Engineer: How does a binder grip a surface made largely of methionine and other greasy side chains, flexible and with few polar groups to fix a partner in place? That is the problem at this mostly helical site on a DUF2059 domain-containing protein from Gammaproteobacteria.

The target sequence is: MRKAAAIALGLLLAVNVHAQDSKQESVEALLEASDADAMVDTLYSQMNQMIEGMGRQLGIKPDEQPMFDAYMNNVFTTMKEDMSWAKMKGPMIEIYSKHYSEEEVQDMLAFYQSKSGQSMVAKMPAVMADSMQVSQQLLQAFLPKVQVMAQELQVQLQNHRTKQ

The starting design, a 67-residue minibinder with two helices, is: SAAIALALASAMFRVMTRPVLEILRAQDERNGGEETEEERRERRRRAREFLLQFAPVMLSVVALYSV

This is the structural model for those sequences.
Amino acid sequence: MRKAAAIALGLLLAVNVHAQDSKQESVEALLEASDADAMVDTLYSQMNQMIEGMGRQLGIKPDEQPMFDAYMNNVFTTMKEDMSWAKMKGPMIEIYSKHYSEEEVQDMLAFYQSKSGQSMVAKMPAVMADSMQVSQQLLQAFLPKVQVMAQELQVQLQNHRTKQ
Amino acid sequence: SAAIALALASAMFRVMTRPVLEILRAQDERNGGEETEEERRERRRRAREFLLQFAPVMLSVVALYSV
Repeated sequence: MRKAAAIALGLLLAVNVHAQDSKQESVEALLEASDADAMVDTLYSQMNQMIEGMGRQLGIKPDEQPMFDAYMNNVFTTMKEDMSWAKMKGPMIEIYSKHYSEEEVQDMLAFYQSKSGQSMVAKMPAVMADSMQVSQQLLQAFLPKVQVMAQELQVQLQNHRTKQ
Repeated sequence: SAAIALALASAMFRVMTRPVLEILRAQDERNGGEETEEERRERRRRAREFLLQFAPVMLSVVALYSV
């Protein structure tokens, strides 16, 4: 009885290890099919465009521009190296493996491999660009309201401090 | 994928906040007694508007994965 229980436990442990290895391969396939590396590149491209206008928007004077550019380029280059898809992929495989079942991963992978899934991935850049345009319009309407709210807070804080 | 994109966009926002704050600090030190309150308010307003440009990126990521 004790020898049979030890053999059964050993088989259960071996099955679990094999299932985890297979699941990690399935999750890797899922992340590749979703084009996660291209998504990261798109986000960095967007950030690079925003940085190019930053100096003018922040009122950086011409004699300050070289040190500002050097600082920003160093920050951006370091971020691309330290927060790359190559560095995020391993941890993300572990996170997905922990939270999703093999069946759920296979269902998601089947979607991305379908005609609609591939169409969605291919159209993501265009949908993102149009979505950003809508978000920018909403932001332009929102910003004046925040400026008024911030002014009111400043008055309230001044009144509170005067009473202390 | 959606979680990855949102996490990265959020990280990008936090990383860019530091340079903006350093610029504002340096301008405060450089412009001390030569800057009016209106000029300081406008400079800080432009900095806030720059940081808020990250909101369209985050909202676009949410929109991509709301379907």

Analyst: Every structure and outcome here is a prediction, with no measured affinity behind it. Each design is built on the best so far, the incumbent, and compared with it.

Engineer: Take Arg46Gly, in the binder's second helix. The arginine lies against target Gln57 and hydrogen-bonds to its backbone.

Analyst: Predicted affinity is essentially unchanged, so the starting design stays. Glycine only grazes target Gln57 and Leu58, which suggests that the hydrogen bond contributes little.

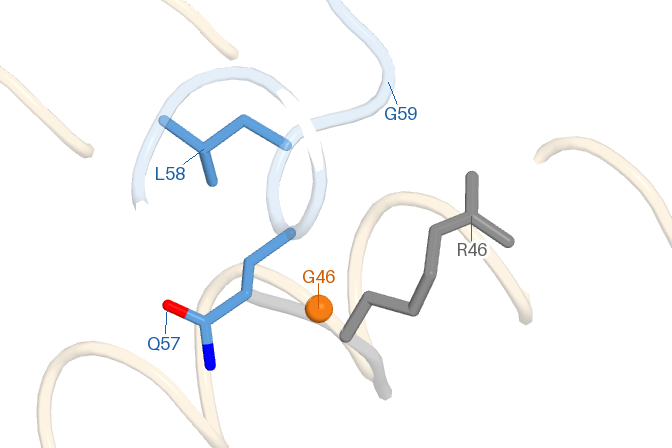
Arg46Gly near target Gln57, Leu58 and Gly59, with the old side chain gray, the new one orange and target residues blue. The close-ups each come from a single predicted structure, whose polar contacts are dashed; the description keeps to bonds found in a majority of the models.

Engineer: What about Phe50Trp, on the same helix? The phenylalanine touches target Met50, Met54 and Gln57.

Analyst: It outperforms in silico and becomes the incumbent. Tryptophan keeps those contacts, reaches target Ile51 and Leu58, and hydrogen-bonds to the backbone of target Met50. A broader ring with an NH donor plausibly both covers the greasy surface and anchors itself.

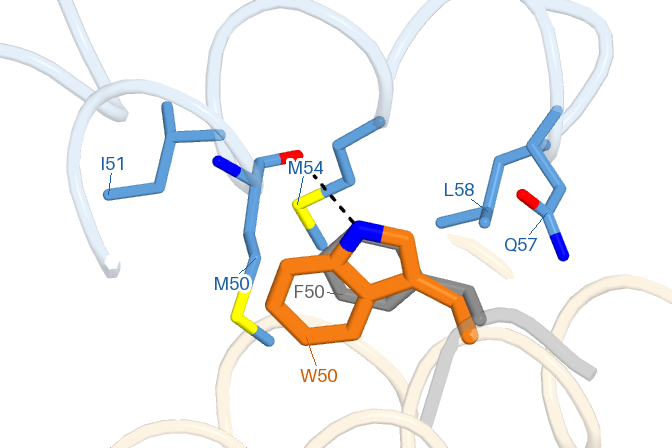
Phe50Trp with target Met50, Ile51, Met54, Gln57 and Leu58.

Engineer: And Pro19Val, in the first helix, where proline touches target Tyr71?

Analyst: Predicted affinity is much higher, and the substitution is carried forward. Valine contacts target Met72 and Val75 as well as Tyr71. It probably fills this hydrophobic patch better, and restoring a backbone NH may also steady the helix.

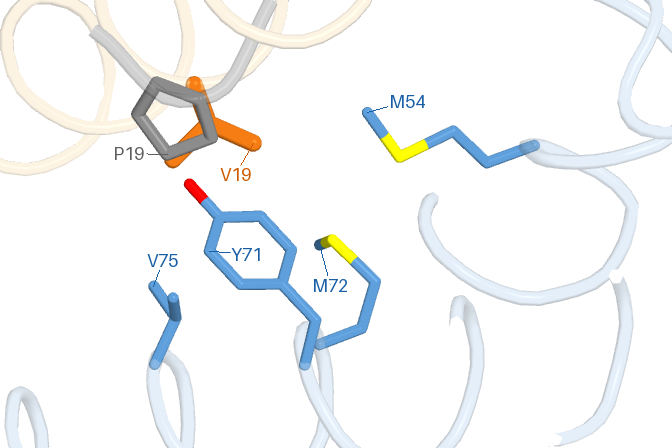
Pro19Val with target Met54, Tyr71, Met72 and Val75.

Engineer: Val19Leu changes that same residue, now against target Tyr71, Met72 and Val75. How does it fare?

Analyst: It underperforms badly in silico, so valine stays. Leucine touches the same residues, while binder Arg46 loses a backbone hydrogen bond to target Gln57. The local contacts don't explain the drop, though the longer side chain may shift how the helices sit.

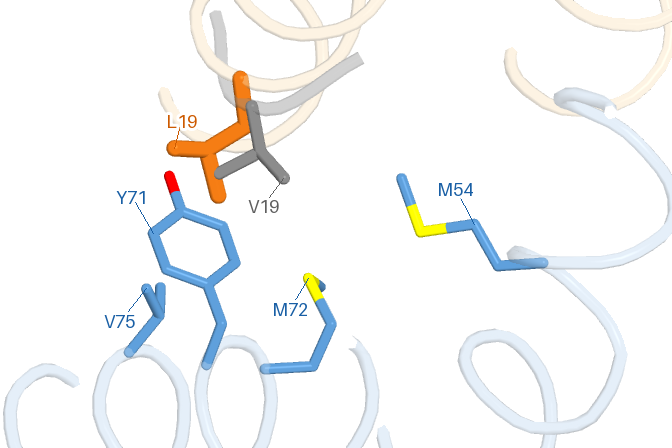
Val19Leu with target Met54, Tyr71, Met72 and Val75.

Engineer: Consider Gln27His + Ala47Tyr + Ala55Asn. The glutamine hydrogen-bonds to the backbone of target Leu58, binder Ala47 touches that leucine, and binder Ala55 has no lasting contact.

Analyst: Predicted affinity is far lower. The binder cannot be placed reliably on the target, so there are no new contacts to interpret. Tyrosine might crowd the interface, but any of the substitutions could be responsible.

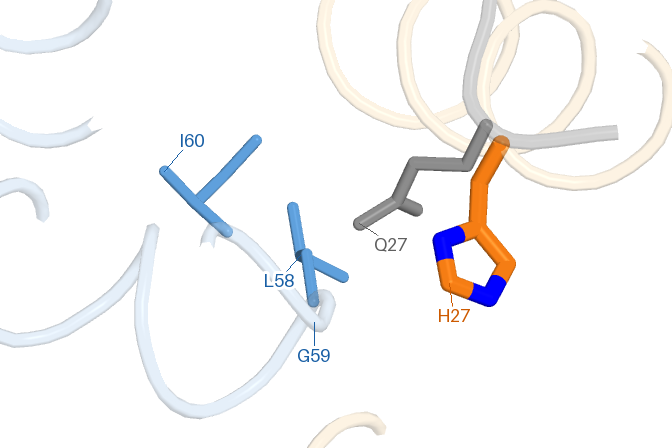
Gln27His with target Leu58, Gly59 and Ile60.

Engineer: What of Ile23Val + Arg46Gly + Val57Ser? The isoleucine meets target Leu58, Phe68 and Tyr71, the arginine hydrogen-bonds to target Gln57, and the valine touches target Met132.

Analyst: This design outperforms in silico, and all three substitutions enter the incumbent. Binder Val23 keeps the same partners, Gly46 gives up the hydrogen bonding, and Ser57 lies against target Met50. Binder Arg43 also gains contact with target Leu58. The second helix may settle differently, but no single substitution can take the credit.

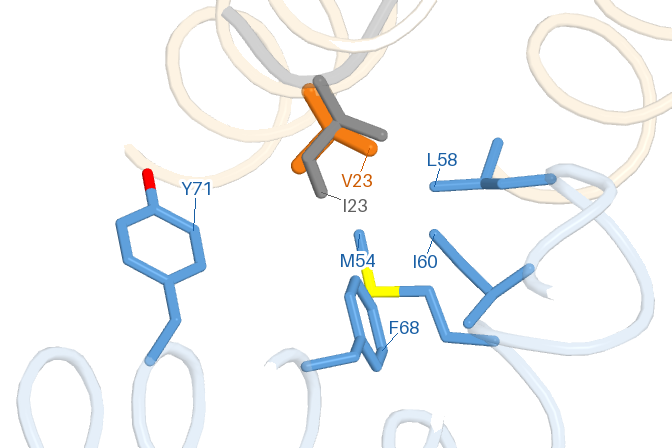
Ile23Val with target residues including Leu58, Phe68 and Tyr71.

Engineer: Now Arg30Ala + Gln53Arg + Leu64Met. Binder Arg30 forms a salt bridge with target Glu64 but sits near the like-charged Lys61. The glutamine skims target Met50 and Gln57, and the leucine contacts target Met124 and Met128.

Analyst: The prediction is about level, and the incumbent stays. Binder Arg53 contacts target Met50 and hydrogen-bonds to Gln57, while the new methionine adds target Pro125. Alanine removes an attraction and a repulsion together, which may cancel.

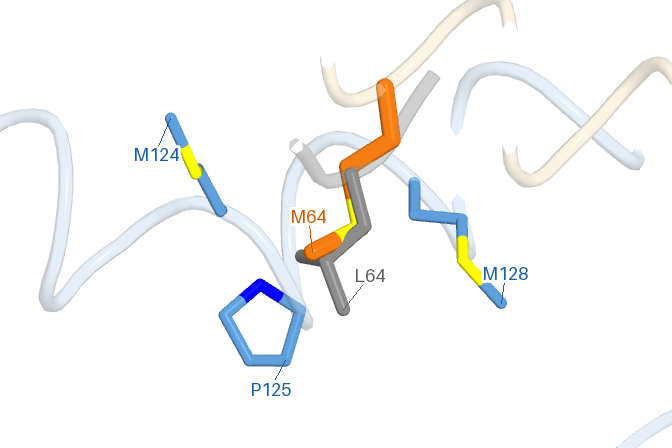
Leu64Met with target Met124, Pro125 and Met128.

Engineer: How about Ala5Glu + Ala47Val + Gln53Asn? Binder Ala5 rests on target Met39, binder Ala47 brushes target Gln57 and Leu58, and the glutamine skims target Met50 and Gln57.

Analyst: Predicted affinity is much lower. Glutamate lies against target Met39 and Leu43, valine meets target Leu58, and asparagine has no stable partner. Binder Trp50 loses its packing against target Met50. A charge on a greasy patch or added bulk between the proteins could be the cause.

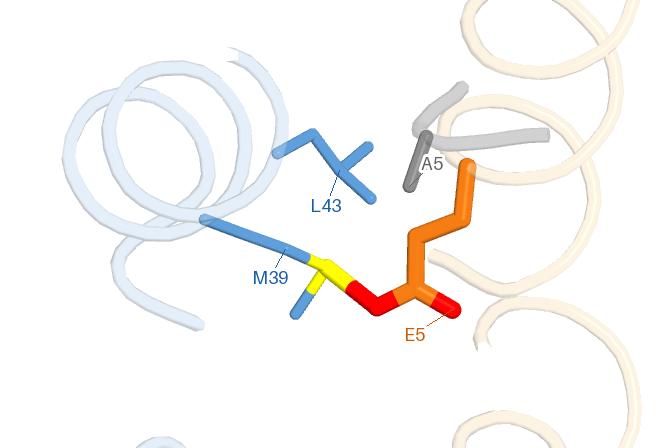
Ala5Glu with target Met39 and Leu43.

Engineer: What does Ala7Ser do? This first-helix alanine has no persistent target contact.

Analyst: It ties with the incumbent in silico and is not kept. Serine finds no partner either, so its hydroxyl presumably stays outside the interface.

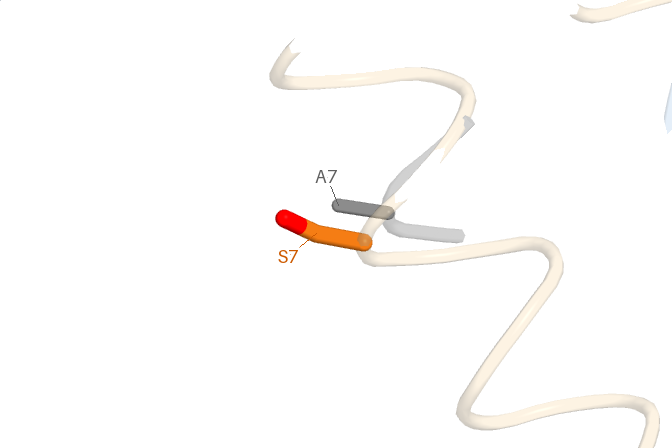
Ala7Ser, with no target residue close enough to draw.

Engineer: And Leu64Gln, late in the second helix, where leucine meets target Met124 and Met128?

Analyst: Predicted affinity holds steady. Glutamine contacts target Pro125 instead, and binder Ala63 picks up target Met128. This end of the interface seems able to rearrange around a polar residue.

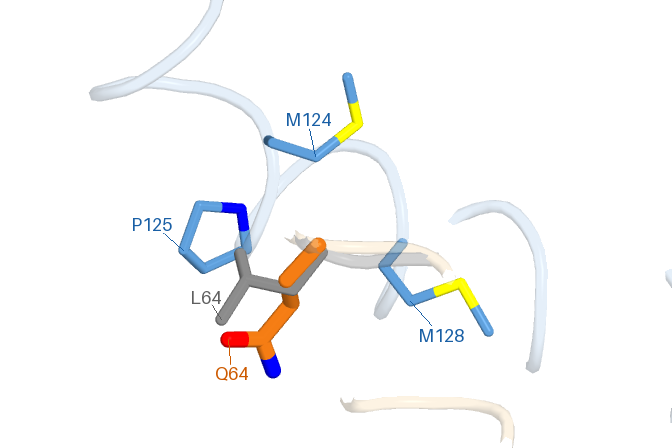
Leu64Gln with target Met124, Pro125 and Met128.

Engineer: Ser10Thr alters a first-helix serine without a regular target partner. What happens?

Analyst: There is no appreciable change in silico. Threonine also stays clear of the target, so its extra methyl probably has nothing to cover.

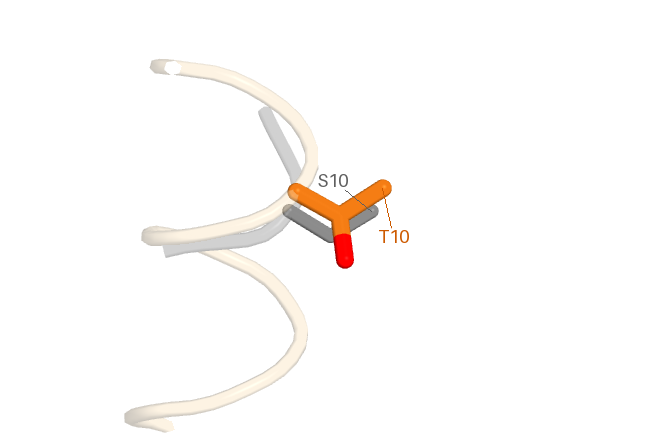
Ser10Thr, with no target residue near enough to show.

Engineer: What about Leu52Arg? In the incumbent, this second-helix leucine makes no sustained target contact.

Analyst: Predicted affinity is about the same. Arginine makes none either, although binder Ala63 gains target Met128. The charge is likely tolerated because it can remain in water.

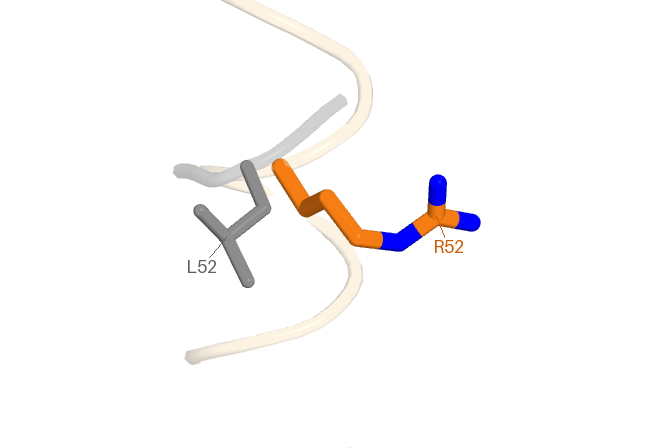
Leu52Arg, with no target residue within drawing range.

Engineer: And Pro56Glu, a turn further along, where proline has no consistent target partner?

Analyst: The two designs are comparable in silico. Glutamate gains no contact, and binder Ser60 loses target Met132. Removing a helical proline is apparently not enough by itself to help.

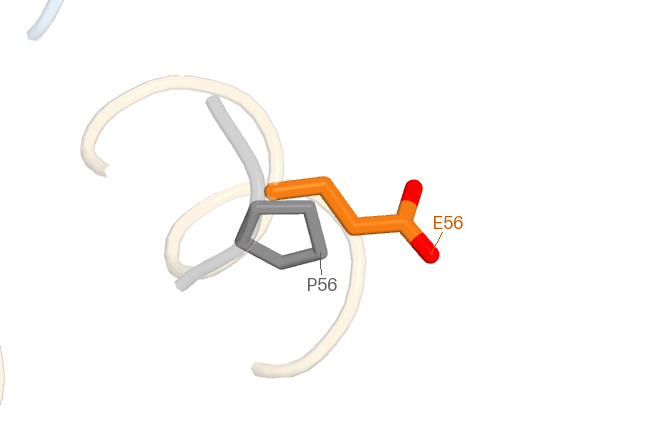
Pro56Glu, with no target residue close enough to appear.

Engineer: Take Gln27Asn + Ala47Asn + Val61Ala. The glutamine hydrogen-bonds to the backbone of target Leu58 and Gly59 and touches Ile60. The alanine brushes target Gln57 and Leu58, and the valine sits against target Thr42, Leu43 and Gln46.

Analyst: It underperforms by a wide margin in silico. Binder Asn27 keeps only the bond to target Leu58, which binder Asn47 now also contacts, and the new alanine merely grazes target Leu43 and Met128. Shorter reach, crowding and lost hydrophobic packing are all plausible causes that this design cannot separate.

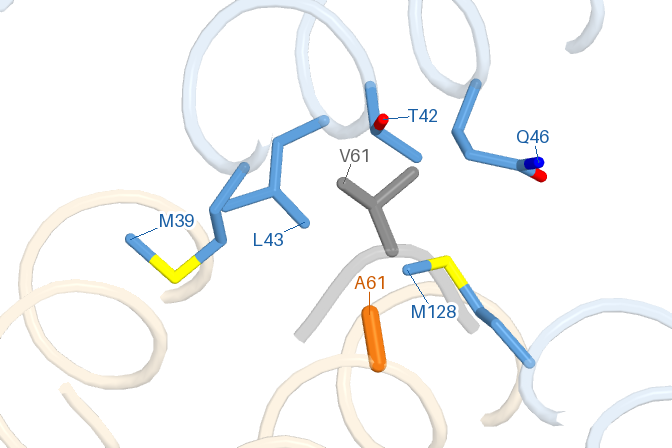
Val61Ala with target Met39, Thr42, Leu43, Gln46 and Met128.

Engineer: How does Val23Ile + Gln53Glu + Leu64Gln compare? On the target, the valine touches Leu58, Phe68 and Tyr71, the glutamine skims Met50 and Gln57, and the leucine meets Met124 and Met128.

Analyst: Predicted affinity hardly moves. Isoleucine and glutamate keep their predecessors' partners, and the new glutamine lightly touches target Met124 and Pro125. Since restoring isoleucine is tolerated here and Arg46Gly alone is neutral, Val57Ser may matter in the earlier gain, though it is never isolated.

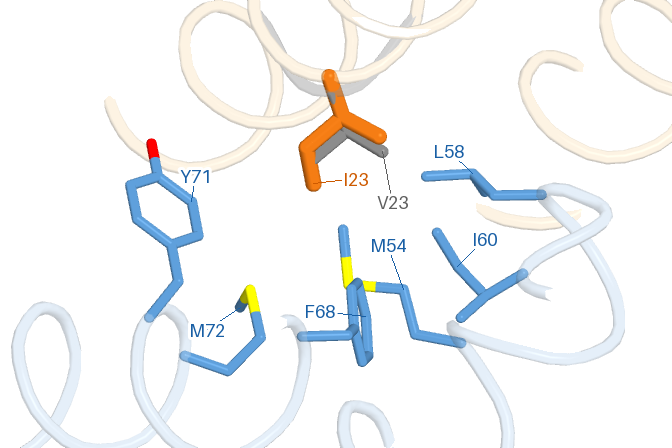
Val23Ile with target residues including Leu58, Phe68 and Tyr71.

Engineer: Now Ala5Pro + Met16Leu + Val67Ile. The alanine touches target Met39, the methionine spans target Met47 and Met54, and the terminal valine meets target Met120.

Analyst: Predicted affinity is sharply lower. Proline retains target Met39, leucine keeps only target Met47, and isoleucine has no lasting contact. Binder Ser1 also loses its backbone hydrogen bond to target Tyr96. Proline may distort the start of the helix, or branched leucine may lack methionine's reach.

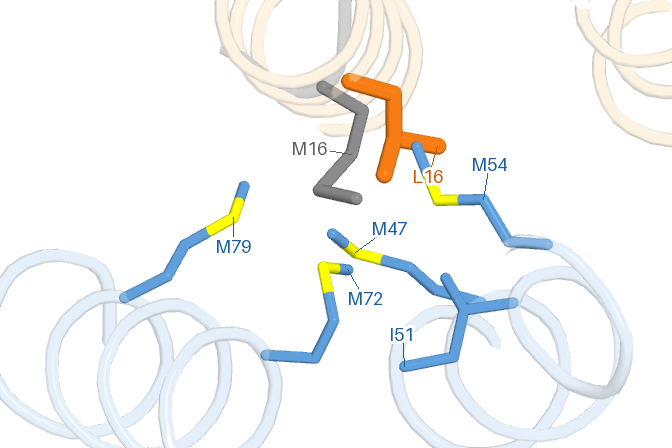
Met16Leu with target Met47, Ile51, Met54, Met72 and Met79.

Engineer: What about Arg30Leu alone? That arginine pairs with target Glu64, close to target Lys61.

Analyst: It matches the incumbent in silico. Leucine makes no steady contact, so, as with alanine, losing the salt bridge may be offset by relief from the neighboring positive charge.

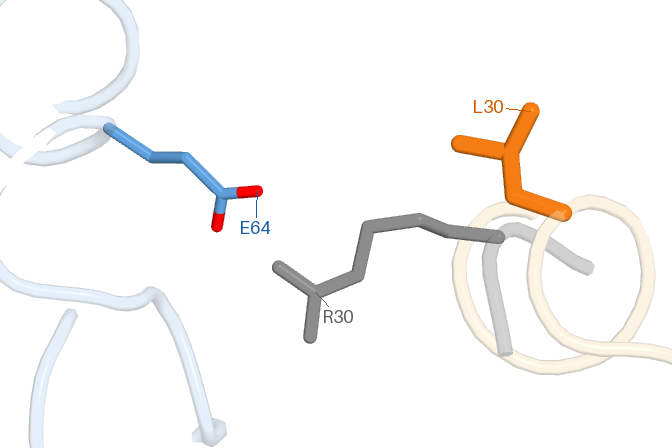
Arg30Leu with target Glu64.

Engineer: And Ala63Gly, at a second-helix alanine with no stable target contact?

Analyst: Predicted affinity remains similar. Glycine just brushes target Met124 and Met128, suggesting that the methyl group does little for the interface.

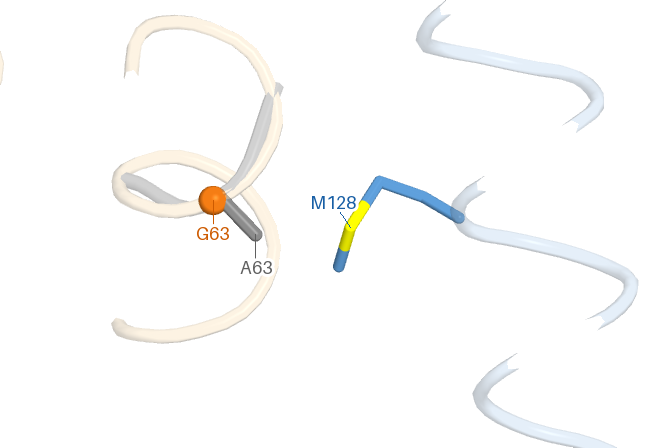
Ala63Gly with target Met128.

Engineer: Consider Met12Phe + Gln27His + Ala47Ile. On the target, the methionine contacts Leu43, Tyr44 and Met47, the glutamine bonds to the Leu58 and Gly59 backbone and touches Ile60, and the alanine brushes Gln57 and Leu58.

Analyst: This design underperforms heavily in silico. Phenylalanine shifts to target Met47, Met50, Ile51 and Met79, histidine loses the hydrogen bonds, and isoleucine meets target Leu58. Binder Val15, Met16 and Val19 lose some of their packing, so the first helix may be displaced, though the responsible substitution is unclear.

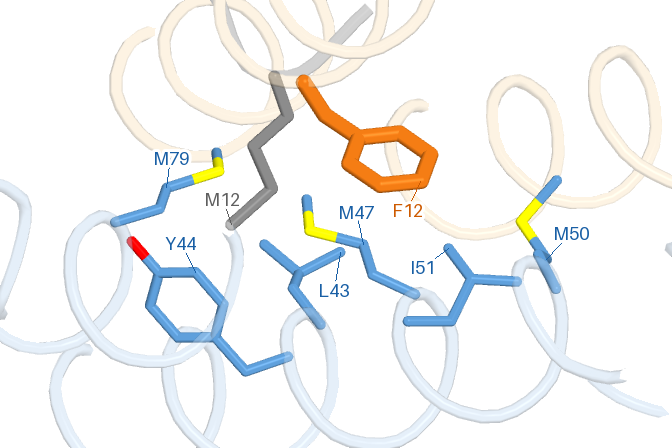
Met12Phe with target Leu43, Tyr44, Met47, Met50, Ile51 and Met79.

Engineer: Which design is best overall?

Analyst: The one carrying Pro19Val + Ile23Val + Arg46Gly + Phe50Trp + Val57Ser. Its predicted affinity is far higher than the starting design's, and its interface is modelled with confidence.

Its sequence is: SAAIALALASAMFRVMTRVVLEVLRAQDERNGGEETEEERRERRRGAREWLLQFAPSMLSVVALYSV

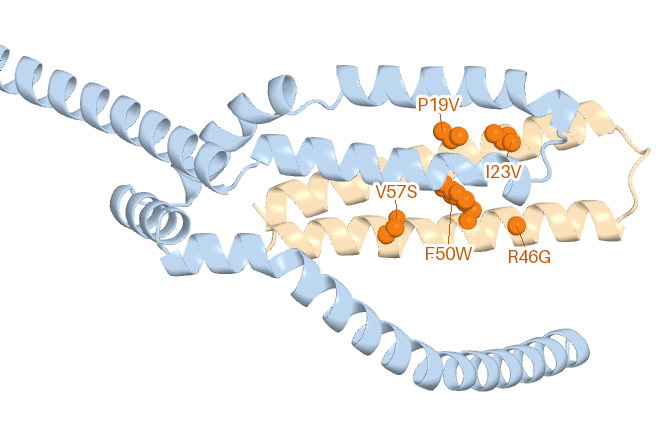
The whole final complex, with the target pale blue, the binder pale orange and side chains that differ from the start as orange spheres.

Engineer: So what does this target want from a binder?

Analyst: The predictions favor closely fitted hydrophobic side chains, supported by hydrogen bonds to the target's backbone. The clearest evidence is for binder Val19 against target Tyr71, Met72 and Val75, where proline and leucine both fare far worse, and for binder Trp50 over target Met50 and Met54. Binder Ile4, Leu8, Val15, Val23, Phe54 and Met58 extend the modelled greasy face.

Less certainly, because the substitutions come in groups, the predictions favor keeping the binder's flexible Met12 and Met16, hydrogen-bonding Gln27, branched Val61, and small Ala5 and Ala47. Every design that enlarges position 47, or puts charge or proline at position 5, has much lower predicted affinity, so those changes are best avoided. Binder positions 7, 10, 30, 52, 56, 63 and 64 tolerate the substitutions tried but show no predicted gain from them.